The target is a tetratricopeptide repeat-containing protein from Rickettsia.

Target sequence: MPNSYLEKAITVVNLNKHKEAKENFNLALKYKPNLIVEYEAIINALRKLGNNLRANEFEEKLKILKNYL

Starting binder sequence: MKDSSDDFLEVMIEKISKKIEKLAESPDEEEAIKVLIILLQVAVDIIKKLKKSGKDKKKLIQQFEDLVEILLELFDKFLDKEDEEEEEEDEES

Modelled complex:
């Protein structure tokens, strides 16, 4: 299960509540400041492996996060 | 049938598996994630080399791929643990 602030932000994006999504993304980064770097490392490793399905799963979450920064 | 590199890789699988068990119990989630990412990168590099070798290493490849999946599950677990800790602190007397 992903981080509850991150999962909450993604859910709120689906409900088109962008200000609330940004607040939850900022909280996720406050408590885990290396989150973006960690996701990028995992995505890069999965793409090197050729597991693009799993890489896309992590990349989608990262793209949503980056869109609100 | 097996060469010495296969024996080394089988030992590495066992060592990585034991490190994964310690990561699951780690009290420092940030440090555990750093180690997790290093182990992931090592496993991925080994899988790529095994696939490029052209040798029949299907069993070893599958064993390292299984480790990759476990490492990904640990990453998700560590994210959930940090959220739980914050909620409990609001009730601290």

Every structure and binding effect described here is computed, not measured.

What is the predicted binding consequence of the binder mutation F75Y?

Result: Improvement, and a large one. The starting minibinder has no reliable placement on the target, but this mutant does. Y75, in its third helix, lies against target E38, Y39 and I42 and hydrogen-bonds to E38. Tyrosine keeps the aromatic ring and adds a hydroxyl, which probably anchors it at a site that is part greasy, part acidic. This mutant becomes the current lead.

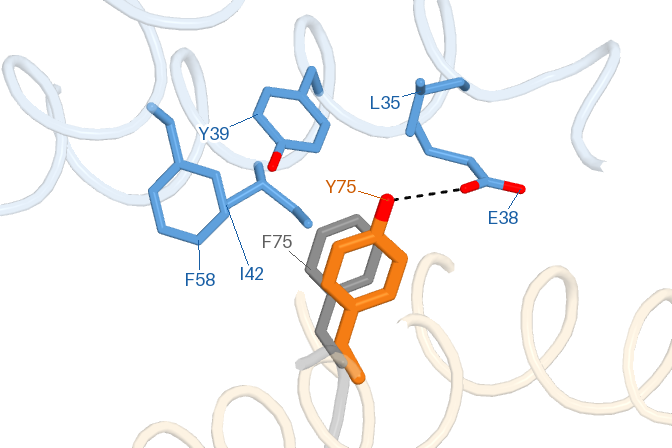
Binder F75Y beside target L35, E38, Y39, I42 and F58, with the old side chain gray, the new one orange and target residues blue. Here and below, any dashes link polar atoms that lie close in one sampled model; the text counts only contacts that most of the models share.

True or false: with E69P and E88G, the binder is predicted to bind less well than the current lead?

Result: True, far less well. Binder E69, in helix 3, forms a salt bridge with target R54, while loop residue E88 has no lasting contact. The mutant cannot be placed with confidence. Proline removes the charge and tends to break helices, making it the likelier cause, though the two mutations are not separated.

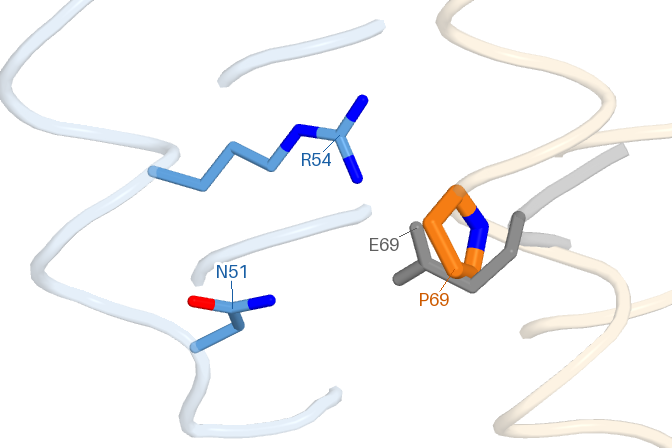
Binder E69P, overlaid on the earlier pose, near target N51 and R54.

Should I expect E69Y with E85L to boost binding?

Result: No, expect a steep decline. No dependable binding arrangement emerges. Tyrosine fits a helix better than proline but still cannot supply the negative charge that binder E69 offers target R54. That may explain the loss, although binder E85, a loop residue with no regular target partner, changes too.

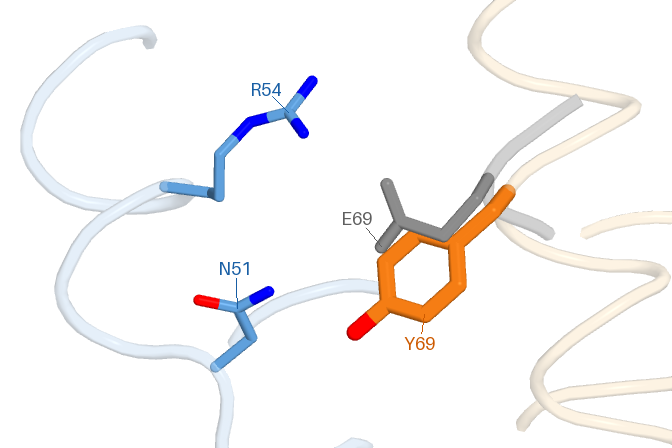
Binder E69Y with target N51 and R54.

Could you say whether, after K34M and V44I, the binder is predicted to attach better?

Result: No, it is predicted to attach much less well. Both positions are in binder helix 2, where K34 makes no stable contact and V44 nestles against target A45, K48 and L49. The mutant loses its defined placement. Isoleucine's extra carbon may crowd a snug site, but K34M could also contribute.

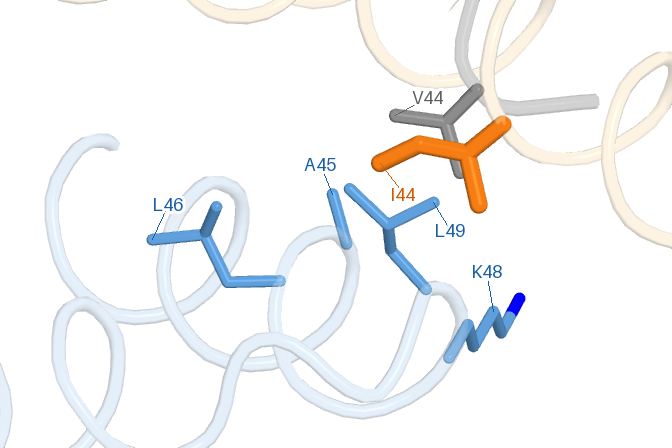
Binder V44I among target A45, L46, K48 and L49.

Predicted gain, loss or no change from L72F with L79M?

Result: Loss, by a wide margin. In the current lead, these helix 3 leucines rest on the target, L72 against its R54 and L79 against its K32. With a bulky ring at one position and a longer, flexible chain at the other, no convincing complex forms. Either change in shape could be responsible.

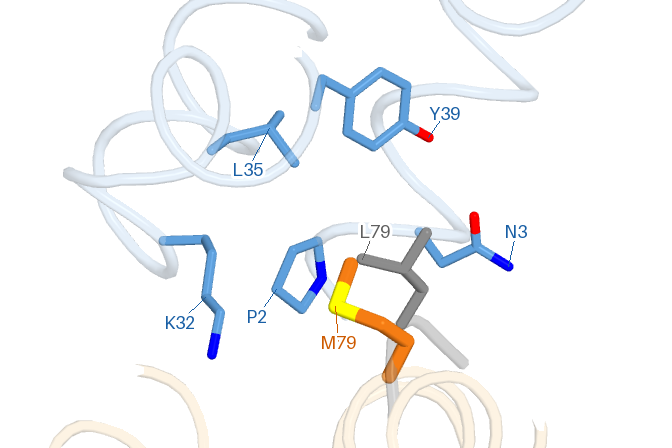
Binder L79M with target P2, N3, K32, L35 and Y39.

What verdict describes the computed effect of binder K48V on binding?

Result: Decline, and a severe one. The binder's K48, in helix 2, lies against the target's own K48, and this mutation alone leaves the binder's placement uncertain. Valine is short, nonpolar and branched near the backbone, so it may suit both the helix and this polar neighbor poorly.

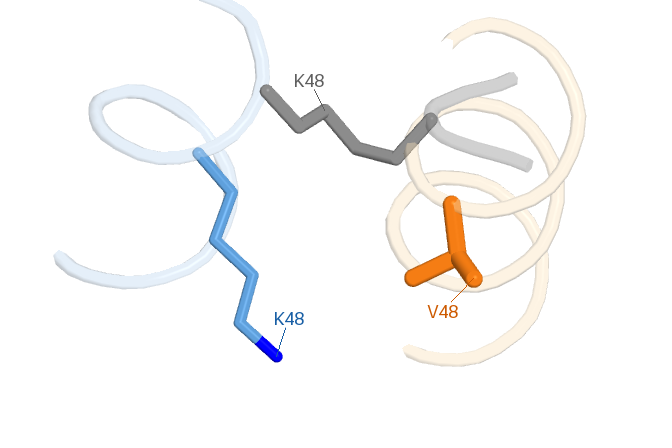
Binder K48V, superimposed on the earlier pose, opposite target K48.

True or false: I37V with E85N is expected to weaken binding relative to the current lead?

Result: True, and greatly. Binder I37, in helix 2, meets the small target residue A41, while E85 has no consistent contact. The mutant finds no trustworthy position on the target. Valine may be too short to fill the space beside the alanine, though the loop mutation cannot be excluded.

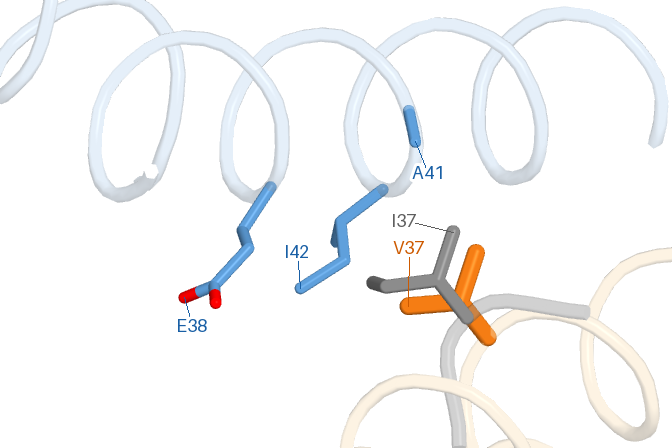
Binder I37V near target E38, A41 and I42.

Should I expect E84I and E86F to strengthen binding?

Result: Yes, a boost is predicted. Neither binder position, 84 in helix 3 or 86 in the following loop, holds a target contact before or after, so any effect seems indirect. The binder shifts: its D76 hydrogen-bonds to target N3, and its L79 gains packing and a backbone-to-backbone hydrogen bond with that same residue. Binder E82 leaves target Y5. Both mutations enter the current lead.

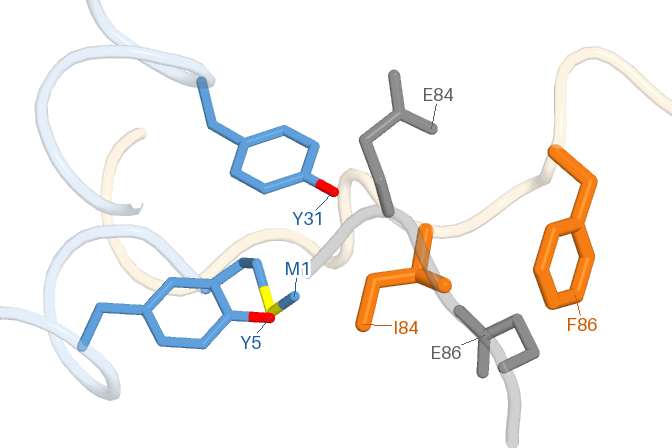
Binder E84I and E86F, shown with target M1, Y5 and Y31.

Could you tell me whether the modelled binder attaches better after K48N and E87A?

Result: Yes, it is predicted to attach better. Where the binder's lysine simply leans on target K48, asparagine hydrogen-bonds to that residue's backbone and removes a pairing of like charges. This plausibly helps, although E87A, in the loop and without steady contact either way, may share the credit. The gain comes despite losing binder E29's salt bridge to target K32 and binder L79's contact with target L35. Both mutations are carried forward.

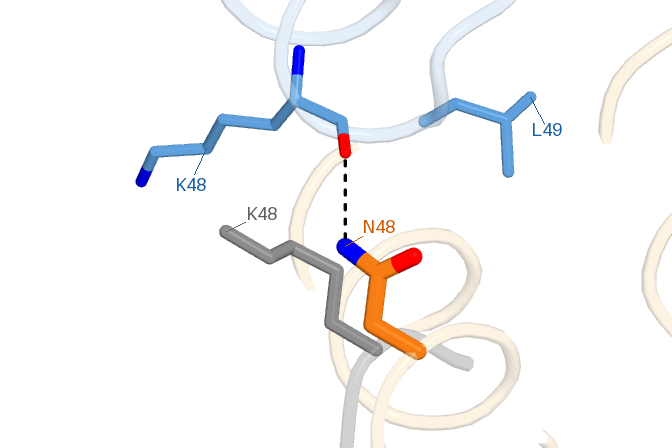
Binder K48N beside target K48 and L49.

Gain, loss or no change in computed binding from L72I?

Result: No change to speak of. Binder L72 lies against target R54, whereas isoleucine meets target L46 and F58, and binder L79 regains target L35. The equally sized side chain seems to trade one set of contacts for a comparable one. The current lead keeps leucine.

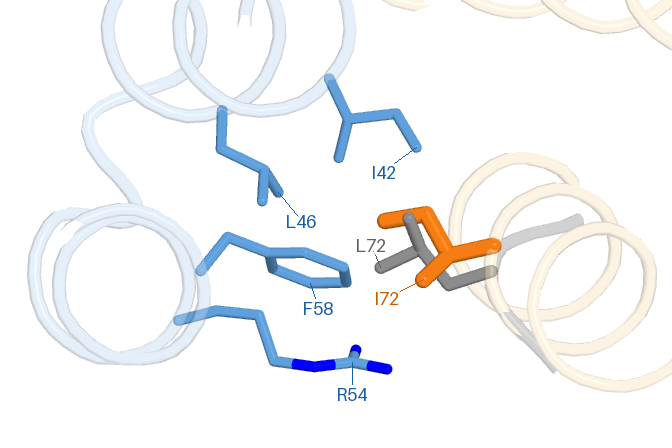
Binder L72I with target I42, L46, R54 and F58.

What do D80A and D83M mean for predicted binding?

Result: Decline, a sharp one. Binder D80, in helix 3, hydrogen-bonds to target N3, while alanine only grazes target M1. Binder residue 83 moves from target M1 to S4. Elsewhere, binder L79 picks up target L35, but binder I37 loses target A41. The missing hydrogen bond is a reasonable suspect, though neither mutation is tested alone.

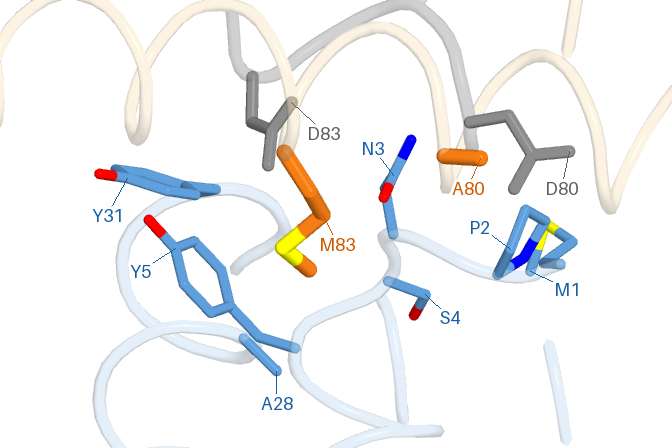
Binder D80A and D83M near target M1 through Y5, A28 and Y31.

True or false: with D83E, the modelled binder no longer binds as well as the current lead?

Result: False; it is predicted to bind about as well. Binder D83, late in helix 3, touches target M1, and the longer glutamate keeps the charge without any persistent contact. The M1 contact therefore looks dispensable. The mutation is not adopted.

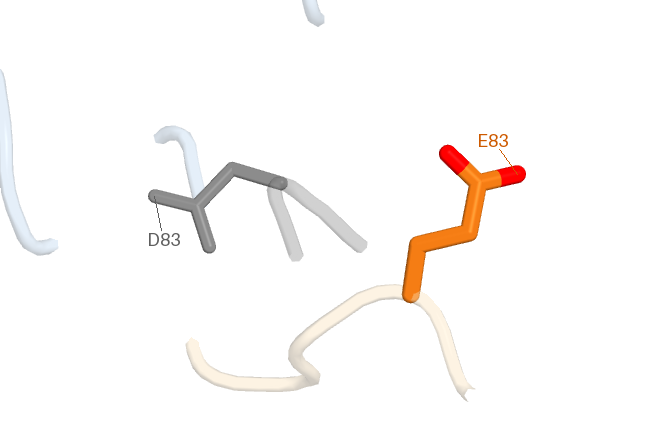
Binder D83E, with the old binder laid onto the new pose and no target residue close enough to draw.

Should I expect a binding boost from V44T?

Result: No, expect a decline. Threonine touches the same target residues as valine, A45, K48 and L49, and binder V68 and L72 even add contacts with target L49 and I42, respectively. The likely cost is chemical: threonine has nearly valine's shape, but brings a hydroxyl into a largely nonpolar patch.

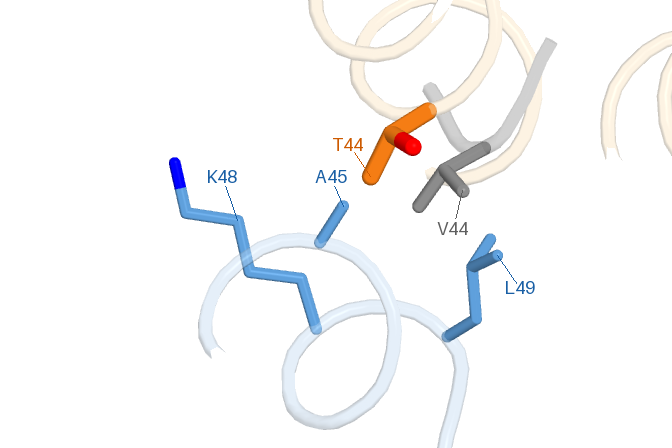
Binder V44T against target A45, K48 and L49.

Would you say whether D83M with F86E makes the binder attach better in the prediction?

Result: No, it is expected to attach less well. Binder M83 exchanges target M1 for S4 and Y5, and binder E86 reaches target Y31, where phenylalanine has no regular partner. Meanwhile, binder L79 and D80 lose their hydrogen bonds to target N3, and L79 its packing there. The new contacts apparently fail to make up for that.

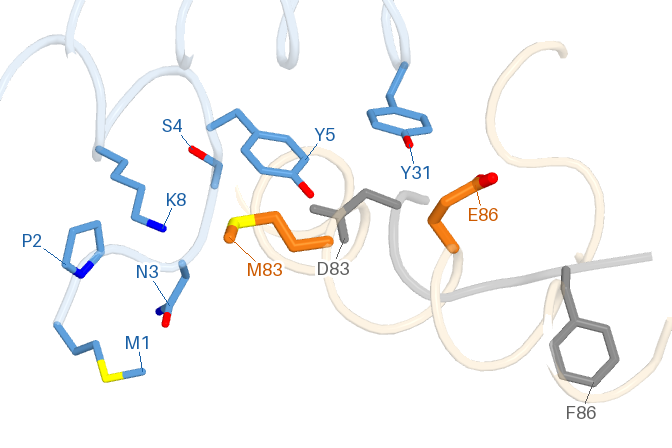
Binder D83M and F86E with target M1 through Y5, K8 and Y31.

Is the prediction for L79G a gain, a loss or no change?

Result: Loss. Binder L79 fits against target P2, N3 and K32, with a backbone hydrogen bond to N3. Glycine merely brushes target M1, S4 and K32, and binder D80 also loses its bond to N3. Leucine probably both fills space and steadies the helix for the neighboring hydrogen bonds.

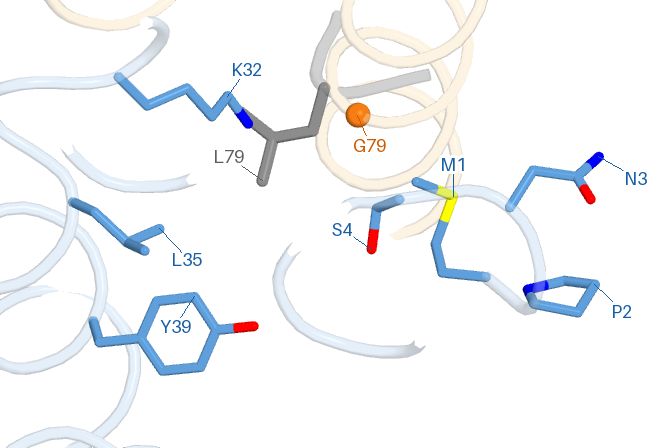
Binder L79G near target M1 through S4, K32, L35 and Y39.

Which verdict sums up the expected binding effect of N48E with L79F?

Result: Decline, and a large one. Binder E48 hardly reaches target K48 and, despite its complementary charge, lacks the amide that lets asparagine donate a hydrogen bond to the backbone. Binder F79 contacts target S4, L6, K32, L35 and Y39, leaving P2 and N3. The pose changes, moving binder I37 from target A41 to I42. The lost bonds, the larger ring or both may be responsible.

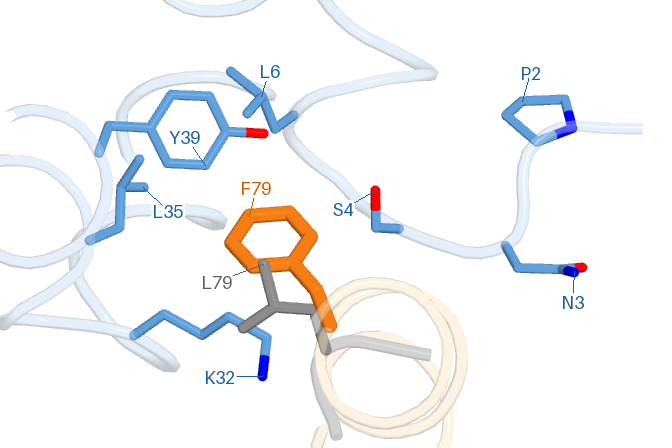
Binder L79F among target P2, N3, S4, L6, K32, L35 and Y39.

True or false: I16V with K49A lowers predicted binding compared with the current lead?

Result: True, weaker binding is predicted. Neither binder position, 16 in helix 1 or 49 in helix 2, steadily engages the target before or after. Binder I37 does lose target A41, but the contacts do not reveal why.

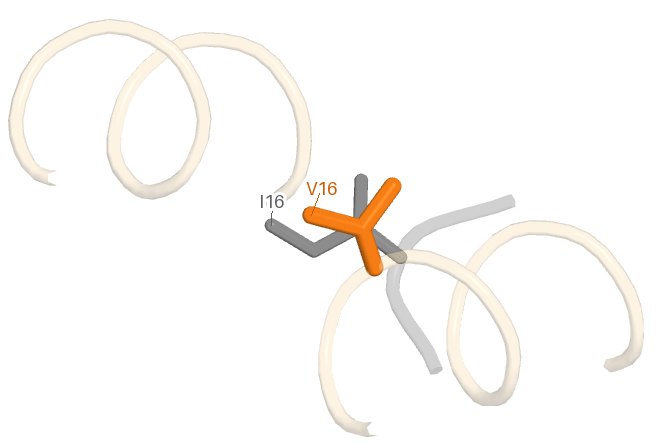
Binder I16V, with the old binder overlaid on the new pose and no target residue near enough to show.

Should I expect E69D and D83M to improve binding?

Result: No, expect a major drop. Binder D69 keeps the negative charge but is one carbon shorter, and the salt bridge to target R54 dwindles to a glancing contact. Binder M83 leaves target M1 and only skims Y5. Binder E82 gains contact with that tyrosine, while binder L79 loses its backbone bond to target N3. Reach probably matters at position 69, although D83M also appears in other weakened mutants.

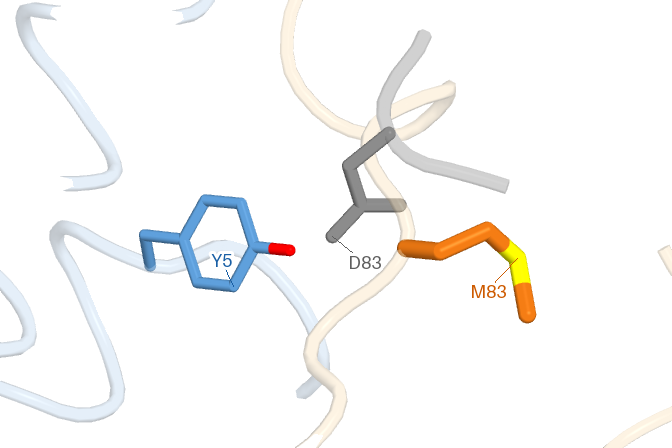
Binder D83M beside target Y5, with the old binder laid onto the new pose.

The best design overall carries F75Y, E84I, E86F, K48N and E87A. It has a confidently modelled interface and is predicted to bind far better than the starting design.

Final binder sequence: MKDSSDDFLEVMIEKISKKIEKLAESPDEEEAIKVLIILLQVAVDIINKLKKSGKDKKKLIQQFEDLVEILLELYDKFLDKEDIEFAEEDEES

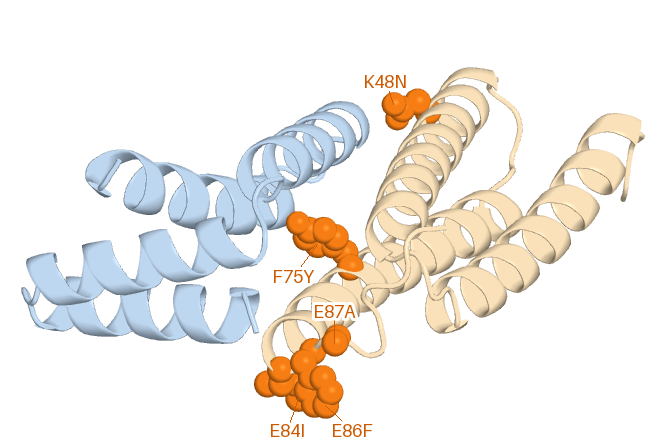
The whole final complex, with the target pale blue, the binder pale orange and side chains that differ from the start as orange spheres.

What does this target want from a binder?

The predictions favor an interface carried by binder helices 2 and 3. The clearest preference is for tyrosine at 75, with its ring against target Y39 and I42 and a hydrogen bond to E38. Along helix 3, they also favor glutamate at 69 to reach target R54, leucine or isoleucine at 72, and leucine at 79, which joins binder D76 and D80 in hydrogen bonding to target N3. Position 83 accepts either acidic residue.

On helix 2, the favored design sets nonpolar I37, L40, V44 and I47 against target A41, I42, A45 and L49. Hydrogen bonds flank this strip, from binder E30 to target N34 and from binder N48 to the backbone of target K48. Binder I84 and F86 help as a pair, apparently indirectly.

The predictions argue directly against threonine at 44, valine at 48 and glycine at 79. Less certainly, because these come from double mutants, they discourage replacing E69 or D80, shortening I37, enlarging V44, L72 or L79, and placing glutamate at 48 or methionine at 83. Overall, they favor closely fitting side chains and preserved hydrogen bonds over simply touching more of the target.